An antibody Fv against the lipopolysaccharide export protein LptA

The binder covers a patch of LptA built from beta strands and the loops that connect them. This surface mixes acidic and basic side chains with glutamines, a proline and exposed aromatic rings. Every structure here is generated by a model, and every effect on binding is a prediction from those structures, not a measurement.

The target sequence is: MTFTQSFNLDVRLLTILMLASAPATALELTGSAQPIHVQADKAQLDETRGQATYIGNVIITQGDSRLEADKVVLVRDEQGIARVEAYGQPAYLRQQNPDTPEPTEGWGEQLVYTRDSQTLDLLRQARLKQGTNSFQGNAIHYNTETRVVEAEYDEKTGTGRVEMIITPSTGRSTPQP

The starting Fv is: VH: QVQLVQSGAEVKKPGSSVKVSCKASGYGLTYPYLHWVRQAPGQGLEWMGWIILDDGVTQYNEKFKGRVTITADKSTSTAYMELSSLRSEDTAVYYCARFGEFLDYWGQGTTVTVSS VL: DIQMTQSPSSLSASVGDRVTITCKASQNISSFLAWYQQKPGKAPKSLISSASSLQSGVPSRFSGSGSGTDFTLTISSLQPEDFATYFCQQRGSSRRTFGQGTKVEIK

In silico complex, binder last:
């Protein structure tokens, strides 16, 4: 088995350390095999815990998919990346679906992808957009296999609400105030 | 509910340092960001940096590189902003803030006056 | 960093006037833009988040619009308490940046 990993350095990545890794399929919500590129201001490795932490202006791309965050923690196991945690204000994820022309976009203070459950959790100030449909709440749980969306509001604050915008199938009209 | 309470006004000489506190109280946050923003007299708002109270991760405005340090004490839910090598241009009101999608929270402001 | 260009820098208006303030981002920030009102000696007060979402307690004469790079705050019928300075803030990046401000003065 032969692996090749490359970083693309830019002016803002002076402190980034290259790490050998398996092909990182954990960010593939649709099964892409394209290489994963990571840019950050700083990287920290904890090989004992199988963690890589990227801090500062983090950008992760794979093909047409993109993750933007302030901090990303990648947790690895024997099969590759098992979990991705991203933190931002908001953290942002865009994933192009092979079955539809419209991307899935997600926002939240924290985004958590878990490979084994095939779930994407958007936590606090959460927003999910699928084409012309959008969802918001304090938390959104999205199953990337079944495409089921569950949204919650924060009862403790009493101010957040689950809101959805569903565009009619013809695409002609949106509600106006 | 979230409240941000800042330490009192300070008068400082050029070349010295100031440390402003911001105590956060209210409902718990898993990943609570706290921002520092300042406003010089008659001028706009200038972002200085942020901290995550739980783990101390920070990011700073490069304008203040080497002069600003933001820290937190998790046990008291208090953030601190320290600005060193003060100049007269650092005279401003310093705010801590949390920017939420539904509600924003601002501290009351701390006036720092730098005079020779 | 994302730069926010706000215009005009000041304007004079009468009670009842429609006031429009614009803000342009140097890159796409989706709808992650907030509008603030600030009176002398006070902390900024949030008016609008997410470009168009009115904050609780803010009168309906305030409205926001836009997405991407171009955003507008509108006051449909200016009231005496609306004479203040207004700021936009981008929230598309954790490195928050603000517009320079627009002072709305009595004509």
């Amino acid at each position: 088995m032969t692996f090749t990993q490359s970083f693309n350095l830019d002016v803002r990545l002076l402190t980034i350390l290259m790490l050998a890794s398996a092909p990182a399929t954990a960010l593939e919500l649709t099964g892409s095999a394209q290489p994963i590129h990571v840019q950050a201001d700083k990287a920290q490795l904890d090989e004992t815990r199988g963690q890589a932490t990227y801090i500062g202006n983090v950008i992760i791309t794979q093909g047409d998919s993109r993750l933007e965050a302030d901090k990303v923690v990648l947790v690895r196991d024997e099969q590759g990346i098992a979990r991705v945690e991203a933190y931002g204000q908001p953290a942002y994820l865009r994933q192009q679906n092979p079955d539809t022309p419209e991307p899935t976009e997600g926002w939240g203070e924290q985004l958590v992808y878990t490979r084994d459950s095939q779930t994407l959790d958007l936590l606090r100030q959460a927003r999910l957009k699928q084409g012309t449909n959008s969802f918001q709440g304090n938390a959104i749980h999205y199953n990337t296999e079944t495409r089921v969306v569950e949204a919650e509001y924060d009862e403790k604050t009493g101010t957040g609400r689950v809101e959805m915008i569903i565009t009619p199938s013809t695409g002609r009209s949106t509600p106006q105030p | 509910q979230v409240q941000l309470v800042q330490s009192g006004a300070e008068v400082k000489k050029p070349g010295s340092s100031v440390k402003v506190s911001c105590k956060a109280s209210g409902y718990g946050l898993t990943y609570p960001y706290l921002h520092w923003v300042r406003q010089a007299p008659g001028q706009g708002l200038e972002w200085m940096g942020w901290i995550i109270l739980d783990d101390g991760v920070t990011q700073y405005n490069e304008k203040f590189k080497g002069r600003v340090t933001i820290t937190a004490d998790k046990s008291t839910s208090t953030a601190y902003m320290e600005l060193s090598s003060l100049r007269s241009e650092d005279t401003a009101v310093y705010y801590c803030a949390r920017f939420g999608e539904f509600l924003d929270y601002w501290g009351q402001g701390t006036t720092v006056t730098v005079s020779s | 960093d994302i730069q926010m260009t706000q215009s005009p820098s000041s304007l004079s208006a009468s009670v009842g006037d429609r006031v429009t303030i614009t803000c342009k981002a140097s890159q796409n920030i989706s709808s992650f833009l907030a509008w603030y009102q600030q009176k002398p000696g006070k902390a900024p007060k949030s008016l609008i988040s997410s470009a168009s979402s009115l904050q609780s307690g803010v009168p309906s004469r305030f409205s926001g619009s836009g997405s991407g790079t171009d955003f507008t705050l509108t006051i449909s019928s200016l009231q005496p308490e609306d004479f203040a300075t207004y700021f936009c803030q981008q929230r598309g990046s954790s490195r928050r940046t603000f517009g320079q401000g627009t002072k709305v003065e009595i004509k």

Residues are numbered sequentially along each chain, not by an antibody scheme. Binder residues are marked heavy or light, and all others belong to LptA. Each mutant is built on and compared with the reference, the best design so far, which is initially the starting Fv.

Mutant 1 changes heavy tyrosine 31 to leucine, heavy tyrosine 33 to serine, heavy glutamate 101 to glutamine and light phenylalanine 32 to methionine. Predicted affinity decreases. In the reference, heavy Tyr31 rests on Tyr87, heavy Tyr33 hydrogen-bonds to Asp70 and lies against Gln89, heavy Glu101 touches Gln125, and light Phe32 covers Pro90, Trp107 and Arg127. The mutant cannot be placed reliably. Losing so much aromatic surface is a plausible cause, but no single mutation can be blamed.

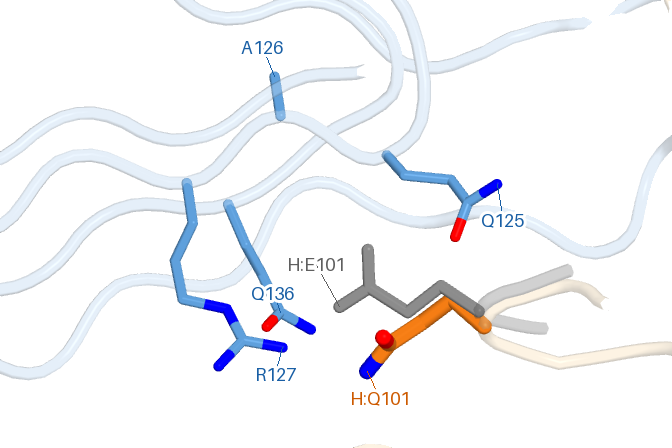
Heavy glutamate 101 to glutamine, overlaid on the reference pose near Gln125 and Arg127, with the old side chain gray, the new one orange and target residues blue. Only one of the repeated predictions is pictured each time, with dashes for its possible hydrogen bonds; only those that persist from model to model count as bonds in the text.

Mutant 2 changes heavy threonine 30 to lysine, heavy arginine 98 to aspartate, heavy glutamate 101 to leucine and light serine 94 to arginine. The calculation strongly disfavors it. Heavy Thr30 only grazes Arg124, but heavy Arg98 forms a salt bridge with Glu109, and light Ser94 hydrogen-bonds to Asp70 beside Gln89. The new pose is uncertain. Reversing the charge that faces Glu109 and crowding the serine's position could both contribute.

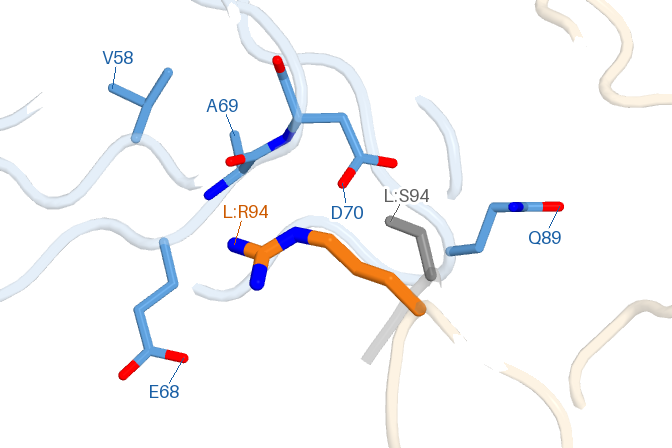
Light serine 94 to arginine, with Glu68, Asp70 and Gln89.

Mutant 3 changes only light serine 94 to threonine, and the modelled interaction gets weaker. Threonine keeps a hydroxyl but adds a branching methyl group. No dependable pose emerges, so we can only infer that the space beside Asp70 and Gln89 suits a small, unbranched residue.

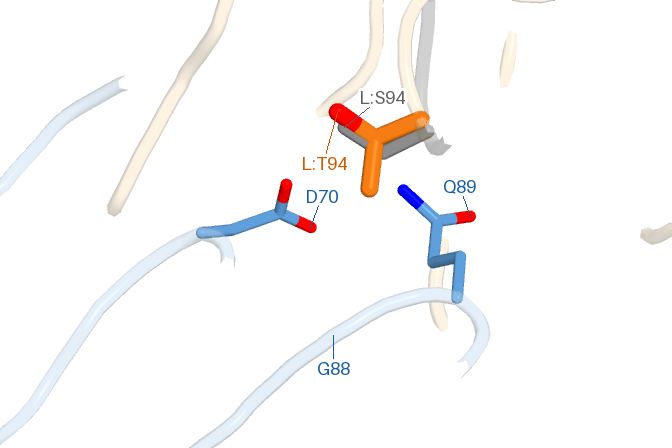
Light serine 94 to threonine, overlaid on the reference pose beside Asp70, Gly88 and Gln89.

Mutant 4 changes heavy tyrosine 33 to lysine and light phenylalanine 32 to tyrosine. Predicted affinity falls sharply, and the model settles on no clear arrangement. Lysine could in principle pair with Asp70, but it lacks the flat ring that lies against Gln89. The light mutation adds a hydroxyl to the ring near Pro90 and Trp107. This mutant cannot separate their effects.

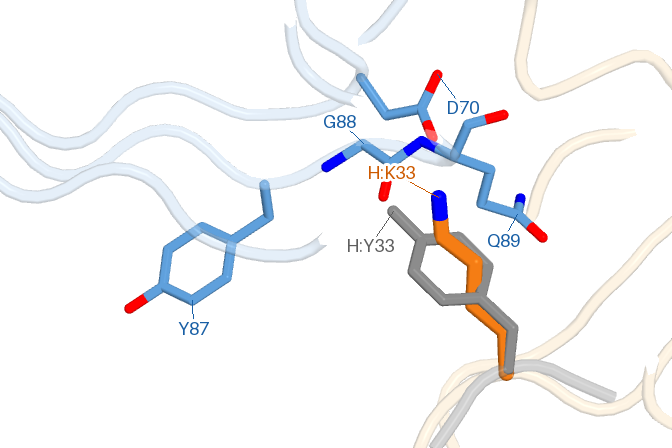
Heavy tyrosine 33 to lysine, overlaid on the reference pose near Asp70, Tyr87 and Gln89.

Mutant 5 changes heavy tyrosine 27 and heavy glutamate 101 to lysine. The pair is predicted to be very harmful. Heavy Tyr27 has no consistent target contact, though it may support its own loop. A lysine at heavy 101 would bring positive charge near Arg127. Without a trustworthy pose, both explanations remain guesses.

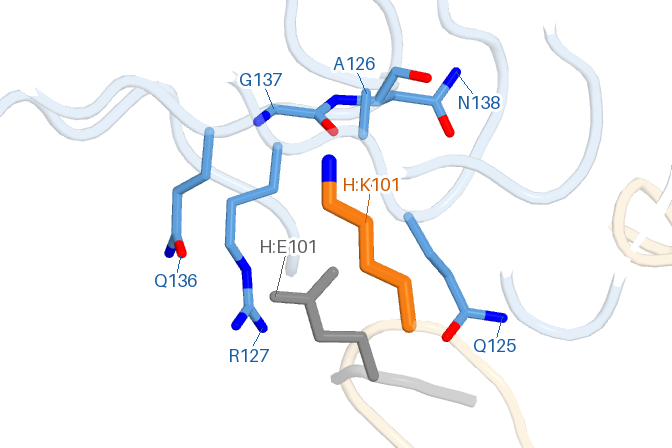
Heavy glutamate 101 to lysine, overlaid on the reference pose near Gln125, Arg127 and Gln136.

Mutant 6 changes heavy phenylalanine 102 to leucine, which is predicted to be harmless. The ring lies on Gly160, whereas leucine touches Thr157 and Thr159 in the same loop. Either hydrophobic side chain apparently serves, and with no gain the reference stays.

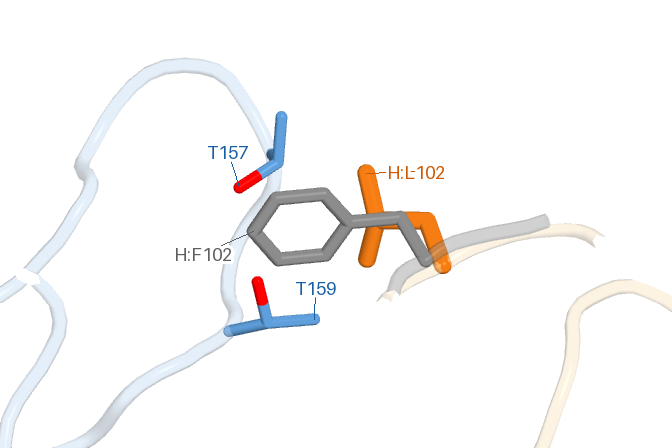
Heavy phenylalanine 102 to leucine beside Thr157 and Thr159, with the old binder overlaid on the new pose.

Mutant 7 changes heavy glutamate 101 to tyrosine, and predicted affinity hardly moves. Where glutamate simply touches Gln125, tyrosine lies against Pro90 and Arg127, hydrogen-bonds to Arg127 and bonds through its backbone to Gln125. However, the binder shifts: heavy Tyr31 leaves Tyr87, and light Ser31 and light Phe32 lose Arg127. Gains and losses seem to cancel, so the mutation is not kept.

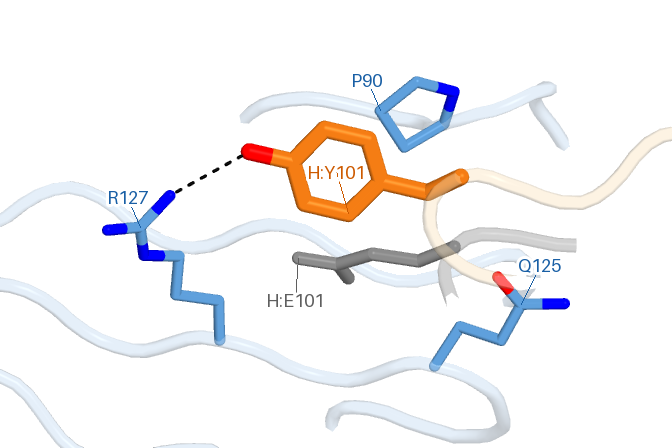
Heavy glutamate 101 to tyrosine among Pro90, Gln125 and Arg127, with the old binder overlaid on the new pose.

Mutant 8 changes heavy aspartate 55 to isoleucine and light arginine 91 to lysine. The calculation is indifferent, and neither is retained. The salt bridge from heavy Asp55 to Lys71 disappears, as does the hydrogen bond from light Ser50 to Arg127. Light 91 just brushes Gln89 and Pro90 in either form. The Lys71 bridge may be worth little, as is common for charge pairs exposed to water.

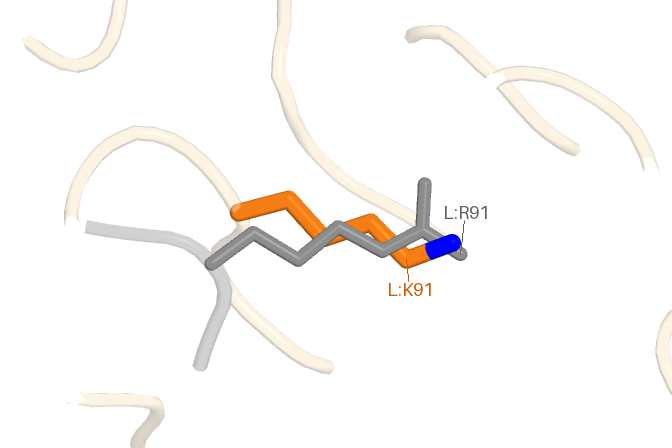
Light arginine 91 to lysine, with no target residue near enough to draw.

Mutant 9 changes heavy tyrosine 31 to asparagine, heavy leucine 103 to phenylalanine, light serine 30 to tyrosine and light serine 50 to aspartate. Predicted affinity increases, and this becomes the reference. Light Asp50 turns a hydrogen bond with Arg127 into a salt bridge. Heavy Phe103 reaches Thr159 and makes a backbone hydrogen bond to Gln125, where leucine had no stable contact. Heavy Asn31 largely lets go of Tyr87, but the pose shifts and heavy Tyr33 now lies against that ring. Light Tyr30 only skims Arg66 and Glu68. The charge pair is an attractive explanation, although the credit belongs to the whole set.

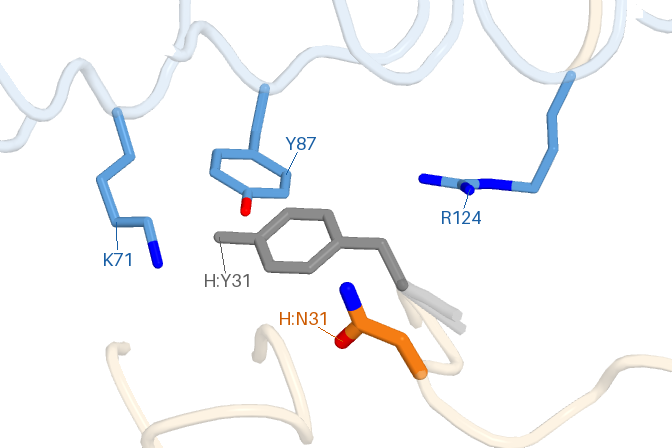
Heavy tyrosine 31 to asparagine, with Lys71, Tyr87 and Arg124.

Mutant 10 changes light tyrosine 30 to lysine. The modelled interaction gets stronger, and the reference moves to this mutant. A glancing contact becomes a salt bridge with Glu68. The lysine also approaches the like-charged Arg66, but engaging the glutamate evidently outweighs that cost.

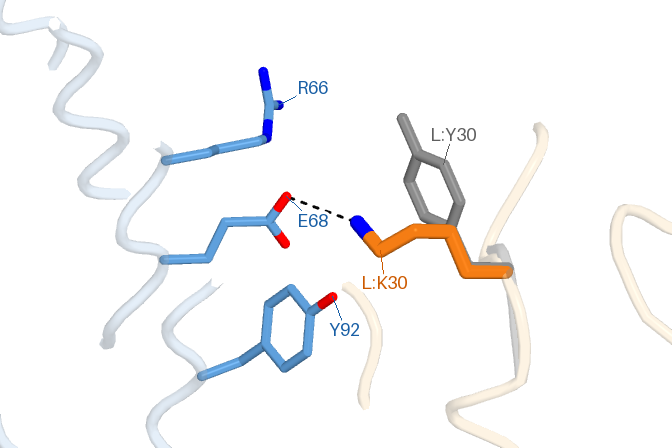
Light tyrosine 30 to lysine, with Arg66, Glu68 and Tyr92.

Mutant 11 changes light lysine 30 to histidine, with little effect on predicted affinity. In a shifted pose, histidine hydrogen-bonds to Glu68 and rests against Tyr92, without the charge conflict at Arg66. This suggests that a direct polar contact with Glu68 matters more than a full positive charge. Lysine stays.

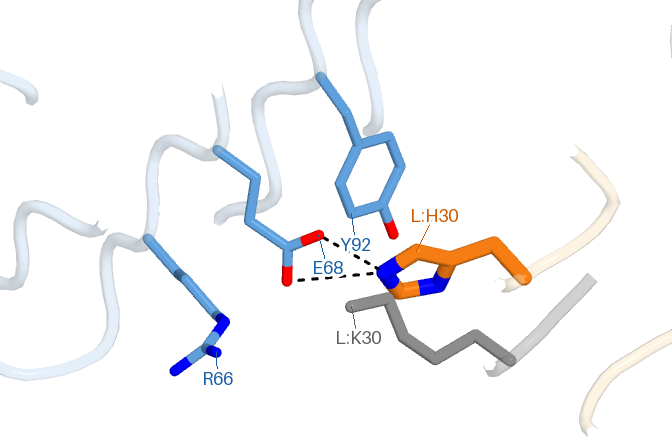
Light lysine 30 to histidine, with Arg66, Glu68 and Tyr92.

Mutant 12 changes heavy phenylalanine 99 and light phenylalanine 32 to tyrosine. The calculation favors the pair, which gives a new reference. Light Phe32 has by now moved onto Tyr92, whereas light Tyr32 covers Pro90 and Trp107 and hydrogen-bonds to the tryptophan. Heavy 99 keeps its backbone bond to Gln89 but no longer packs there. Heavy Pro32 and heavy Asp54 engage Tyr87, while the bridge from heavy Arg98 to Glu109 is lost. Light Tyr32 has the more visible role, though it is not tested alone. Its presence here points to heavy Lys33 as the likelier problem in mutant 4, allowing for the different background.

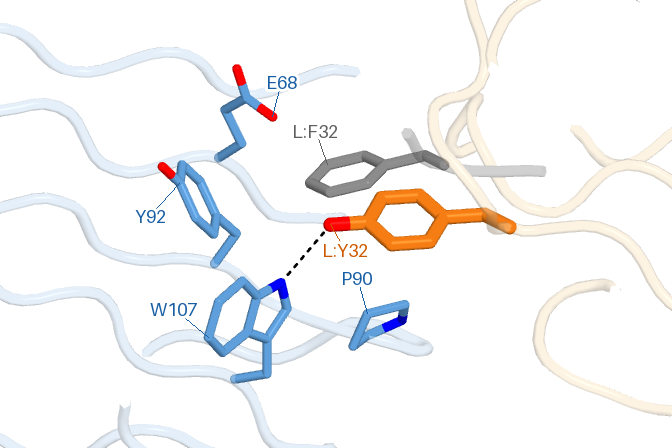
Light phenylalanine 32 to tyrosine, with Glu68, Pro90, Tyr92 and Trp107.

Mutant 13 changes heavy tyrosine 27 and heavy tyrosine 33 to phenylalanine, heavy isoleucine 52 to leucine and light serine 93 to glutamate. The modelled interaction gets much weaker. Heavy Phe33 keeps the ring's packing but loses the hydrogen bonds to Asp70 and the Gly88 backbone. Light Glu93 gives up the serine's bond to Asn57, and heavy Phe27 loosens from Lys156. Heavy Leu52 touches Lys71 and Tyr87 much as isoleucine does. The missing hydroxyl at heavy 33 is a strong suspect, but it is not isolated.

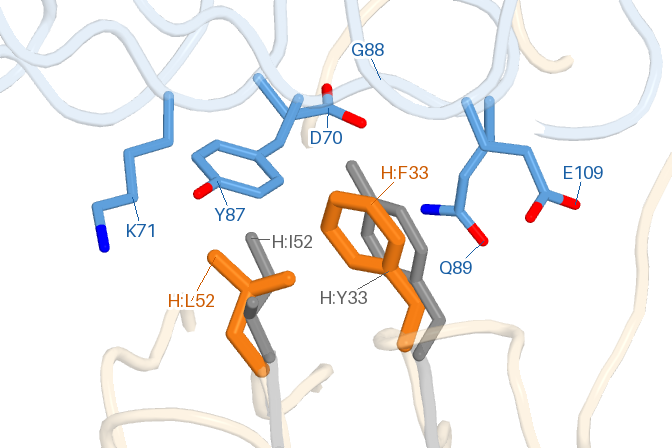
Heavy tyrosine 33 to phenylalanine and heavy isoleucine 52 to leucine, with Asp70, Lys71, Tyr87, Gly88 and Gln89.

Mutant 14 changes heavy aspartate 54 to glycine, and the calculation shows no real preference. Both the hydrogen bond and the packing against Tyr87 vanish, so these contacts appear dispensable. The reference is unchanged.

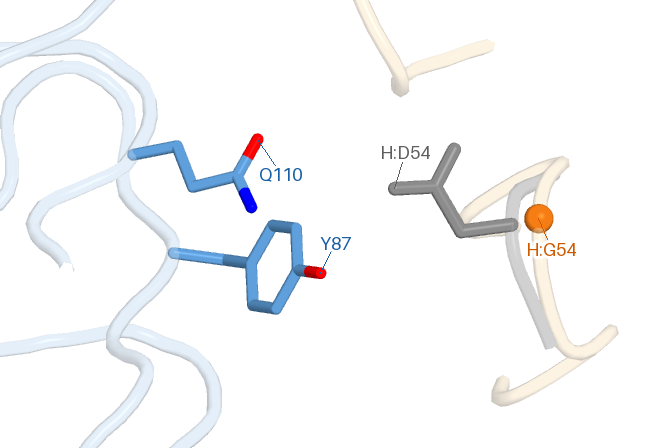
Heavy aspartate 54 to glycine, with Tyr87 and Gln110.

The best design is therefore mutant 12, with a confidently modelled interface and a predicted affinity far above that of the start. It carries heavy Asn31, Tyr99 and Phe103, and light Lys30, Tyr32 and Asp50.

Its sequence is: VH: QVQLVQSGAEVKKPGSSVKVSCKASGYGLTNPYLHWVRQAPGQGLEWMGWIILDDGVTQYNEKFKGRVTITADKSTSTAYMELSSLRSEDTAVYYCARYGEFFDYWGQGTTVTVSS VL: DIQMTQSPSSLSASVGDRVTITCKASQNIKSYLAWYQQKPGKAPKSLISDASSLQSGVPSRFSGSGSGTDFTLTISSLQPEDFATYFCQQRGSSRRTFGQGTKVEIK

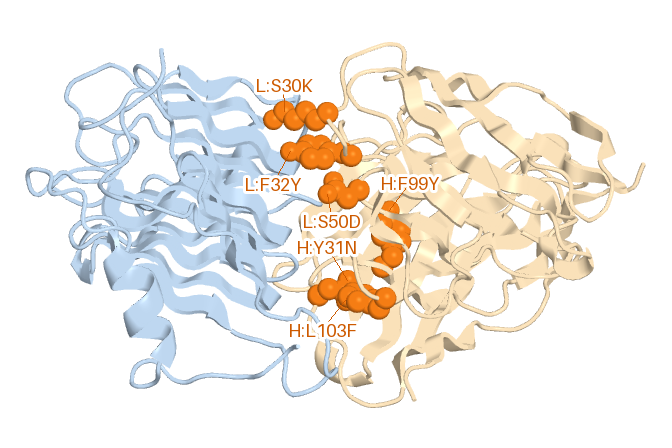
The final complex, with LptA pale blue, the binder pale orange and the side chains that differ from the start as orange spheres.

The predictions favor a binder centered on Asp70 and the stretch from Tyr87 to Pro90. Heavy Tyr33 supplies both a ring and a hydroxyl there, and every mutant replacing it is disfavored, although always alongside other mutations. Light 94 is best left as serine, which in the final model fits against Gly56, Asn57 and Asp70. Nearby, light Arg96 pairs with Asp70, and light Arg95 with Asp41.

Around this center, the calculation favors lysine or histidine at light 30 for Glu68, and designs with tyrosine at light 32 for Pro90 and Trp107 and aspartate at light 50 for Arg127. Heavy 102 accepts either hydrophobic residue tried, and the acids at heavy 54 and 55 seem optional. The predictions argue against enlarging light 94, removing the ring or hydroxyl of heavy Tyr33 and, less certainly, placing positive charge at heavy 101.